The target is an ArnR1-like winged helix-turn-helix domain-containing protein from the TACK group: MARIKRSRIELYADVLNALRVHHEGCRITKLSYGANMPVDRIKKTVDELISHGLIARRTDDAGIYVLTVRGWDFLEAF

The starting binder is an antibody Fv: VH: EVQLVESGGGLVQPGGSLRLSCEASEITLKGKFMNWVRQAPGKGLEWVSIISDIDLTSYADSVKGRFTISRDNSKNTMYLQMNSLRAEDTAVYYCARLRSRGRLDFWGQGTLVTVSS VL: QSVLTQPPSVSAAPGQKVTISCSGSSSNIGSRSVSWYQQLPGTAPKLLIYDNNKRASGIPDRFSGSKSGTSATLGITGLQTGDEADYYCGTNDYSLGGYVFGGGTKLTVL

A model of the two together, with the target as the first chain:
Amino acid sequence: MARIKRSRIELYADVLNALRVHHEGCRITKLSYGANMPVDRIKKTVDELISHGLIARRTDDAGIYVLTVRGWDFLEAF
Amino acid sequence: EVQLVESGGGLVQPGGSLRLSCEASEITLKGKFMNWVRQAPGKGLEWVSIISDIDLTSYADSVKGRFTISRDNSKNTMYLQMNSLRAEDTAVYYCARLRSRGRLDFWGQGTLVTVSS
Amino acid sequence: QSVLTQPPSVSAAPGQKVTISCSGSSSNIGSRSVSWYQQLPGTAPKLLIYDNNKRASGIPDRFSGSKSGTSATLGITGLQTGDEADYYCGTNDYSLGGYVFGGGTKLTVL
């Protein structure tokens, strides 16, 4: 059952938390599942997170997303 | 020494509006997670709102749609705009900084908001 | 009412010890670090314990914290009359998207 009341902060935290448990990174479909978001929504959320510097594309495979140091710091506040 | 000083509290009628300020000294608010926490007379602490290091915001259900948290980095000040005030919003309002691992490590002294006819 | 459940009051004689419980869920205490706050009468809350068991700066070692599962505990030994205060547990709640507190526990030193 999808969450009904997620704020933007909560959506970001869910995506970052899904990445936290996969140190090698995740592809978009695993993030969609791990953050309980449809693929079209997760794509937009990932773009926002990249623009804020909280996640990045892996240098050797742009289809894989990883947490940045700023992304870890964001999660640690929560 | 770090200080957070709330101001702007006072007496207001139901349906009225008030803007609270939290001015920081010896700490820069830019890039920090900041919160409003309130305490009704004789009651416990209730979280109200947060503004993140990148200005994302979240609110308690009891204030969503009525309250707006914001920050002016040039004045090193955080605000809480409170609209459509109700009697149950009567409380001392504290600003507090959220640090790593979920700790609210610096608190202001609070400012009293009384909503009464 | 409060997301986290604490006993409303505890009491003990000077020199004794007390524990204050805080019960939550998997979306808060079960997955996030717990802090404890002391609020002396007429004052703002003050950070006492963070990250489940770490003392804030200047807090004596007779204050301790622990967490197991979805519950946290504040321990106070060597009770002094100056310890009379309200004590709150607090943590982030992943499901609600914000910070949550217990209802508070009034400690009386008799």
């Amino acid at each position: 059952m999808a969450r009904i009341k997620r704020s933007r902060i909560e959506l970001y935290a869910d995506v970052l938390n899904a990445l936290r448990v996969h140190h090698e990174g995740c592809r978009i479909t695993k993030l969609s599942y791990g953050a309980n978001m449809p693929v079209d929504r997760i794509k937009k959320t990932v773009d926002e997170l990249i623009s804020h510097g909280l996640i990045a594309r892996r240098t050797d495979d742009a289809g894989i997303y990883v947490l940045t140091v700023r992304g870890w710091d964001f999660l640690e506040a929560f | 020494e770090v200080q957070l000083v709330e101001s702007g509290g006072g007496l207001v009628q139901p349906g009225g509006s008030l803007r609270l300020s939290c001015e920081a000294s010896e700490i820069t608010l830019k890039g920090k997670f900041m919160n409003w926490v309130r305490q009704a007379p004789g009651k416990g602490l209730e979280w109200v709102s947060i503004i993140s290091d990148i200005d994302l915001t979240s609110y308690a259900d009891s204030v969503k749609g009525r309250f707006t948290i914001s920050r002016d980095n040039s004045k090193n000040t955080m605000y809480l705009q409170m609209n459509s005030l109700r009697a149950e919003d009567t409380a001392v309002y504290y600003c507090a900084r959220l640090r790593s691992r979920g700790r609210l490590d610096f608190w202001g002294q609070g400012t009293l908001v009384t909503v009464s006819s | 009412q409060s997301v986290l459940t604490q006993p409303p009051s505890v009491s003990a004689a000077p020199g004794q010890k007390v524990t204050i419980s805080c019960s939550g869920s998997s979306s808060n205490i079960g997955s996030r670090s717990v802090s404890w706050y002391q609020q002396l009468p007429g004052t703002a809350p003050k950070l006492l314990i963070y990250d489940n068991n770490k003392r804030a700066s200047g807090i004596p070692d007779r204050f301790s914290g622990s967490k197991s599962g979805t519950s946290a505990t504040l321990g106070i030994t060597g009770l002094q009359t100056g310890d009379e205060a309200d004590y709150y547990c607090g943590t982030n709640d992943y499901s609600l998207g914000g910070y949550v507190f217990g209802g508070g526990t009034k400690l009386t030193v008799l």

The site comprises target Arg8, Ile9, Tyr12, His52, Arg70 and Asp73 through Ala77, all in helices, plus Leu54 and Phe78 in loops. Numbering is sequential along each chain. All structures and outcomes here are computed predictions, so real binding may differ. Each candidate is compared with the template, the best design so far. Initially that is the starting Fv, which has no reliable placement on the target.

What does heavy-chain p.Asp53Glu do in CDR-H2?

Result: The candidate is level by the score, and the template stays. The side chain lengthens and keeps its charge, but the antibody's position remains uncertain.

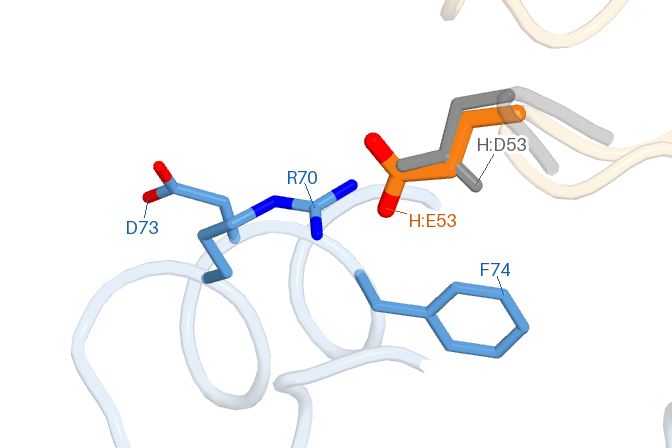
Heavy-chain p.Asp53Glu with target Arg70, Asp73 and Phe74; close-ups show the old side chain gray, the new orange and target residues blue. The close-ups each come from a single predicted structure, whose polar contacts are dashed; the description keeps to bonds found in a majority of the models.

What about light-chain p.Tyr94Arg in CDR-L3?

Result: It is far superior by the score and becomes the template. A defined pose emerges, although the arginine only grazes target Phe78, too little contact to explain the gain.

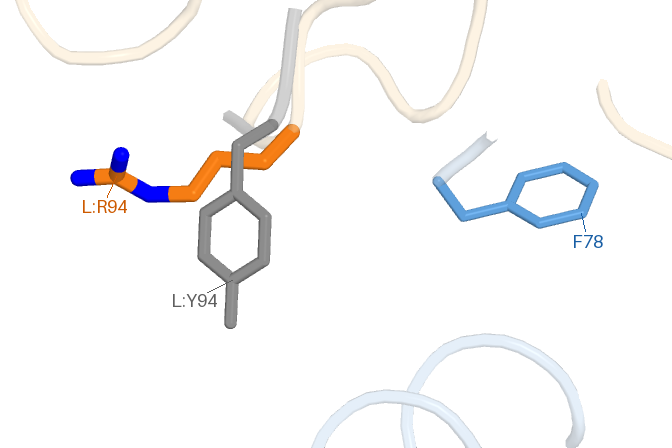
Light-chain p.Tyr94Arg with target Phe78, the old binder overlaid on the new pose.

How does heavy-chain p.Gly102Leu in CDR-H3 fare alongside light-chain p.Arg94Phe?

Result: The pair is far inferior by the score. The glycine has no consistent target contact and the arginine very little, yet replacing them leaves the pose uncertain. Lost flexibility or lost charge could be responsible.

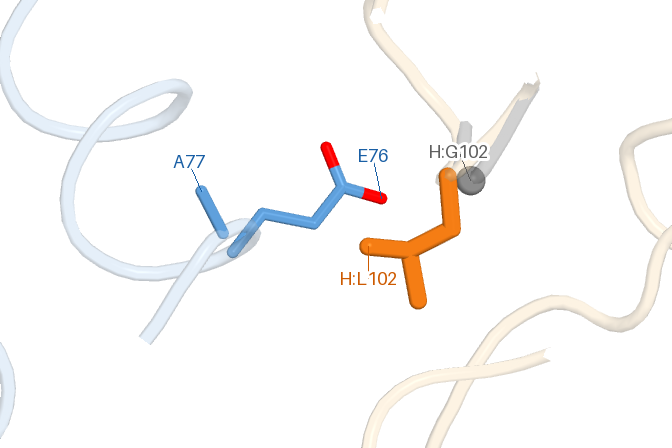
Heavy-chain p.Gly102Leu with target Glu76 and Ala77, the candidate overlaid on the earlier pose.

What happens when heavy-chain p.Asp53Phe trades an acid for a ring?

Result: By the score it is about equal, so aspartate stays. A salt bridge to target Arg70 gives way to packing against target Leu54, Arg70, Asp73 and Phe74. The pose shifts, adding CDR-H3 backbone hydrogen bonds to target Glu76 and Ala77 but separating heavy-chain Ile50 and Ser52 from target Phe78. Gains and losses plausibly cancel.

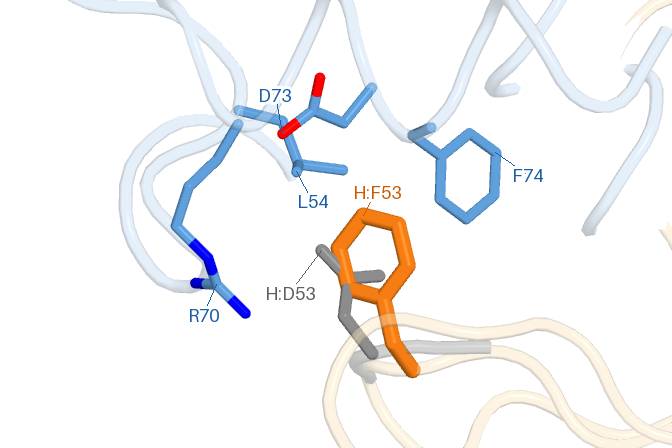
Heavy-chain p.Asp53Phe with target Leu54, Arg70, Asp73 and Phe74.

What follows from combining light-chain p.Arg32Lys in CDR-L1 with light-chain p.Arg94Trp?

Result: This candidate is inferior by the score. Light-chain Arg32 hydrogen-bonds to the backbone of target Leu75 and Glu76, whereas the lysine bonds to that of target Phe78. The tryptophan brushes target Asp14 instead of Phe78, and heavy-chain Asp53 loses its salt bridge. This comparison cannot apportion the blame.

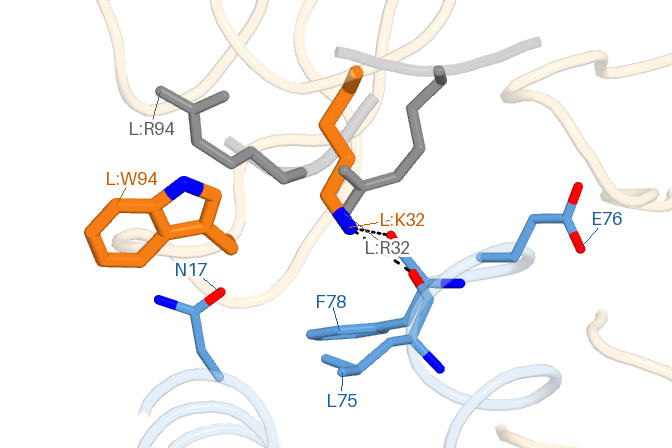
Light-chain p.Arg32Lys and p.Arg94Trp with target Asn17, Leu75, Glu76 and Phe78.

How does the design respond to light-chain p.Asn92Leu in CDR-L3?

Result: Leucine proves far inferior by the score. Asparagine rests against target Glu76 and Ala77, while its nonpolar replacement meets target Phe78 in a shifted pose. Heavy-chain Phe33, Ser52 and Leu56 all lose packing, suggesting a cost spread across the interface.

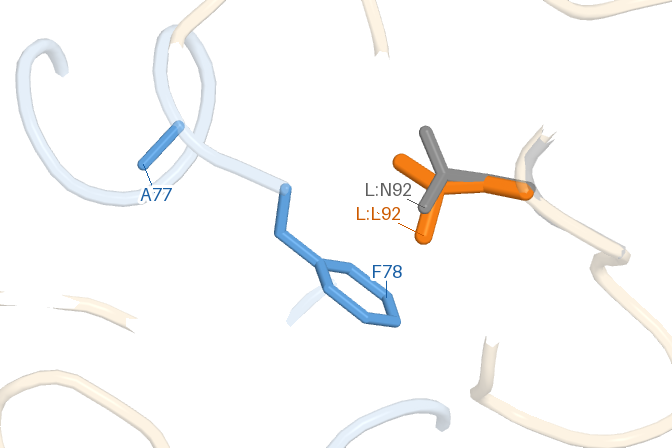
Light-chain p.Asn92Leu with target Ala77 and Phe78, the old binder overlaid on the new pose.

And light-chain p.Arg32Leu?

Result: It is far inferior by the score, and the antibody can no longer be placed reliably. Leucine's side chain cannot donate hydrogen bonds to the backbone of target Leu75 and Glu76, which probably removes an anchor.

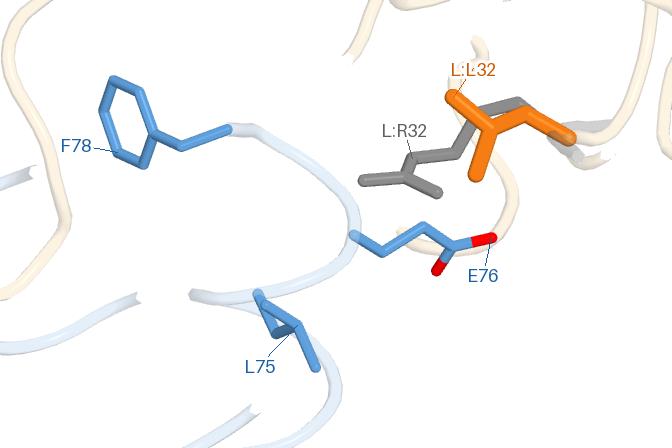
Light-chain p.Arg32Leu with target Leu75, Glu76 and Phe78, the candidate overlaid on the earlier pose.

What does light-chain p.Arg32Lys do alone?

Result: Superior by the score, it joins the template. Lysine keeps the hydrogen bonds to the backbone of target Leu75 and Glu76. The backbone of light-chain Ser33 gains a bond to target Glu76 as that of heavy-chain Arg101 loses one, and light-chain Arg94 settles against target Phe78. The shorter donor may seat the light chain better, and the earlier pair's setback now points to the tryptophan.

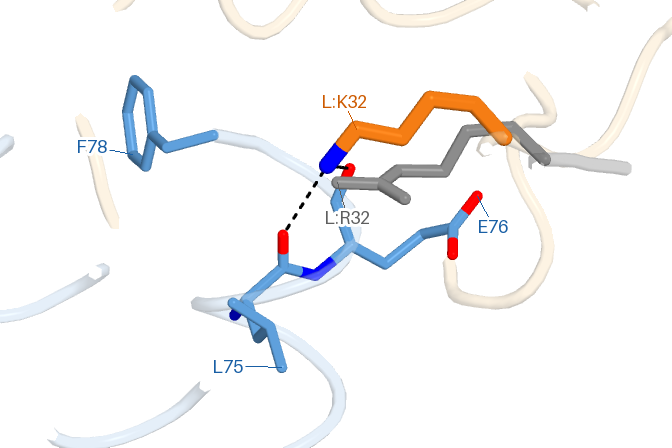
Light-chain p.Arg32Lys with target Leu75, Glu76 and Phe78.

Where do heavy-chain p.Asp53Glu and light-chain p.Asn92His lead together?

Result: The combination is far inferior by the score. Glutamate preserves the salt bridge to target Arg70, but histidine exchanges target Glu76 and Ala77 for Phe78. The pose moves, and light-chain Lys32 loses its bond to target Leu75. The resemblance to light-chain p.Asn92Leu casts suspicion on histidine without isolating it.

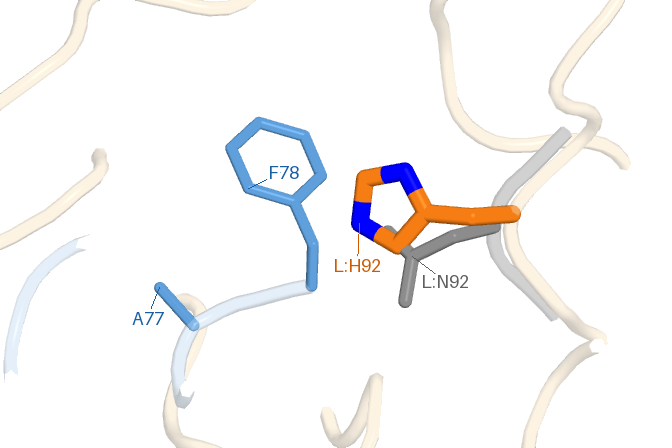
Light-chain p.Asn92His with target Ala77 and Phe78, the old binder overlaid on the new pose.

What would you expect of heavy-chain p.Leu56His in CDR-H2?

Result: By the score, histidine is far inferior. Leucine nestles among target Arg8, Ile9, Tyr12 and Phe74, while histidine reaches only Ile9 and Phe78. A polar ring seems a poor match for this largely hydrophobic patch.

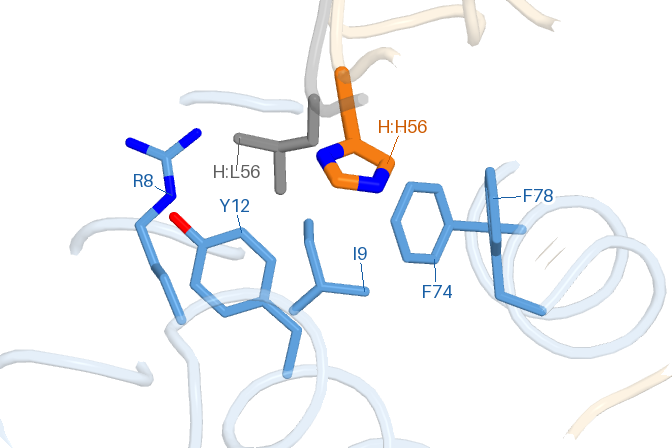
Heavy-chain p.Leu56His with target Arg8, Ile9, Tyr12, Phe74 and Phe78.

How about heavy-chain p.Ser58Lys, further along CDR-H2?

Result: The candidate is far inferior by the score. Lysine presses against target Ile9 and Phe78, which serine only skims. However, light-chain Ser33 loses its bond to target Glu76, and light-chain Arg94 its packing on target Phe78. The long, charged side chain may displace its neighbours.

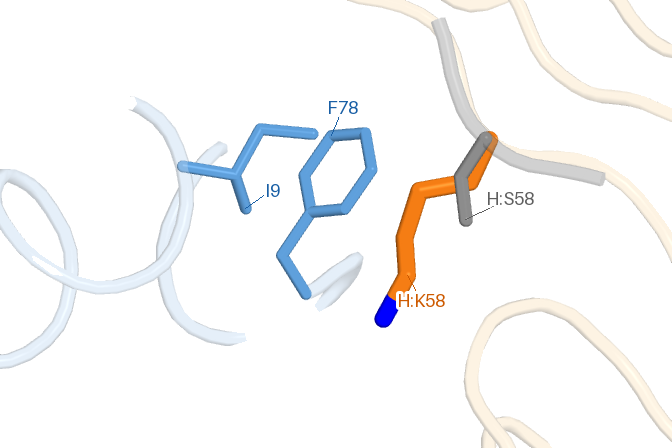
Heavy-chain p.Ser58Lys with target Ile9 and Phe78.

What comes of light-chain p.Asn92Lys?

Result: It is inferior by the score. Lysine abandons target Glu76 and Ala77 to lie against Phe78 and hydrogen-bond to its backbone. In the altered pose, light-chain Lys32 gains a salt bridge to target Glu10, but heavy-chain Ile50 and Ser52 leave target Phe78. The new contacts apparently fail to compensate.

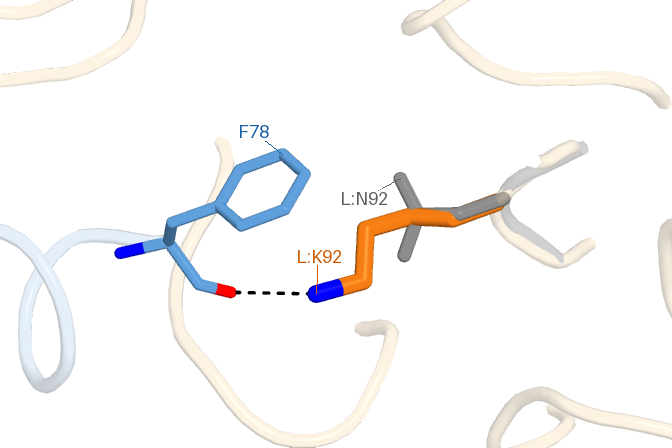
Light-chain p.Asn92Lys with target Phe78, the old binder overlaid on the new pose.

What if the heavy chain takes p.Phe33Tyr in CDR-H1 and p.Ser100Asn in CDR-H3?

Result: The pair is superior by the score, and both substitutions enter the template. Tyrosine retains packing against target Phe74 and Ala77, gives up Asp73 and adds a hydrogen bond to the Phe74 backbone. Asparagine, like serine, hardly reaches target Asp73. The added bond is a plausible explanation, but neither substitution is tested alone.

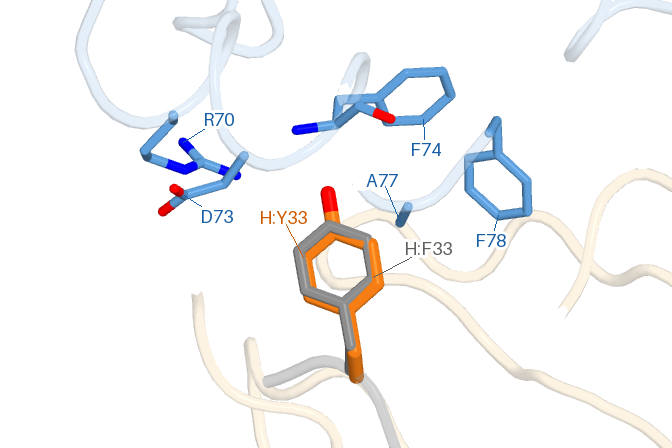
Heavy-chain p.Phe33Tyr with target Arg70, Asp73, Phe74, Ala77 and Phe78.

How does light-chain p.Gly98Arg in CDR-L3 compare?

Result: Arginine comes out far inferior by the score. Glycine lightly touches target Ala77, whereas arginine finds no lasting target partner. Despite new hydrogen bonds elsewhere, light-chain Lys32, Ser33 and Asn92 each lose an interaction with target Glu76, perhaps because the added bulk disturbs their loops.

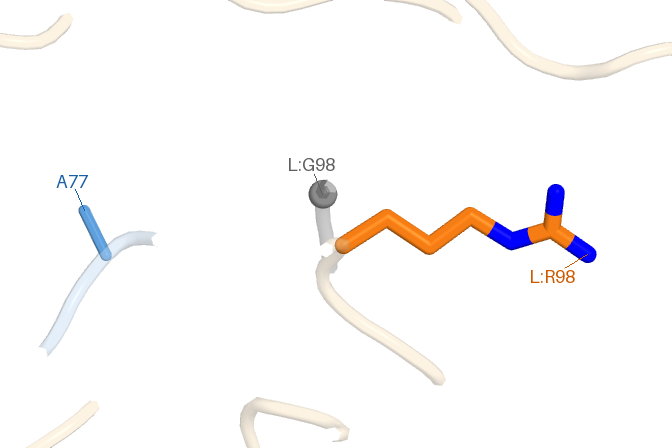
Light-chain p.Gly98Arg with target Ala77.

What is the effect of heavy-chain p.Tyr33Met with heavy-chain p.Asp53Glu?

Result: Together they are far inferior by the score. Methionine keeps target Ala77 but loses both packing and hydrogen bonding with target Phe74. Glutamate lies against target Phe74 instead of pairing with Arg70. Either loss could matter, though glutamate does keep that bridge in an earlier candidate.

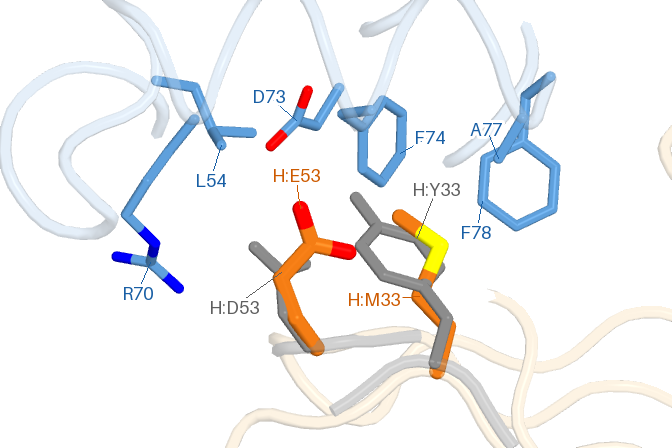
Heavy-chain p.Tyr33Met and p.Asp53Glu with target Leu54, Arg70, Asp73, Phe74, Ala77 and Phe78.

The best design carries light-chain p.Tyr94Arg and p.Arg32Lys with heavy-chain p.Phe33Tyr and p.Ser100Asn. It is far superior to the start by the score, and its interface is confidently predicted.

Its sequence is: VH: EVQLVESGGGLVQPGGSLRLSCEASEITLKGKYMNWVRQAPGKGLEWVSIISDIDLTSYADSVKGRFTISRDNSKNTMYLQMNSLRAEDTAVYYCARLRNRGRLDFWGQGTLVTVSS VL: QSVLTQPPSVSAAPGQKVTISCSGSSSNIGSKSVSWYQQLPGTAPKLLIYDNNKRASGIPDRFSGSKSGTSATLGITGLQTGDEADYYCGTNDRSLGGYVFGGGTKLTVL

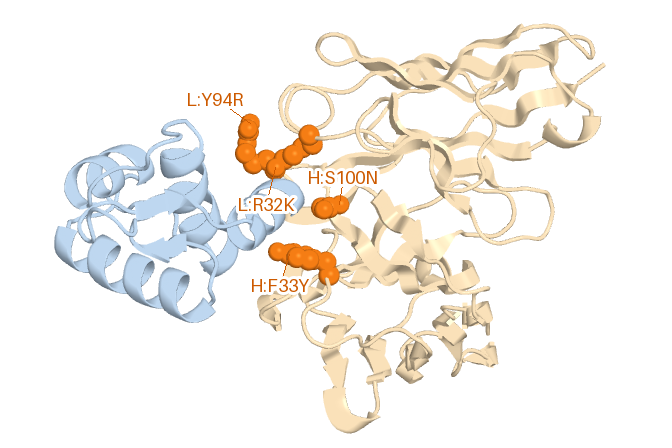
The final complex, with the target pale blue, the binder pale orange and side chains that differ from the start as orange spheres.

So what does this target want? On the heavy chain, the predictions favor hydrophobic Ile54 and Leu56 over the patch around target Tyr12 and Phe74, and a hydrogen-bonding aromatic at position 33. Heavy-chain Ile50 and Ser52 cover target Phe78, and heavy-chain Leu98 covers target Ala77. Heavy-chain Asp53 pairs with target Arg70, although phenylalanine there does about as well.

On the light chain, they favor a donor at position 32, preferably lysine, for the backbone of target Leu75 and Glu76, supported by light-chain Ser33. They also favor light-chain Asn92 against target Glu76 and Ala77, and light-chain Arg94 beside target Phe78. They disfavor leucine at light-chain 32, histidine at heavy-chain 56, long basic side chains at heavy-chain 58 or light-chain 98, and replacements at light-chain 92 that gain target Phe78 while shifting the pose.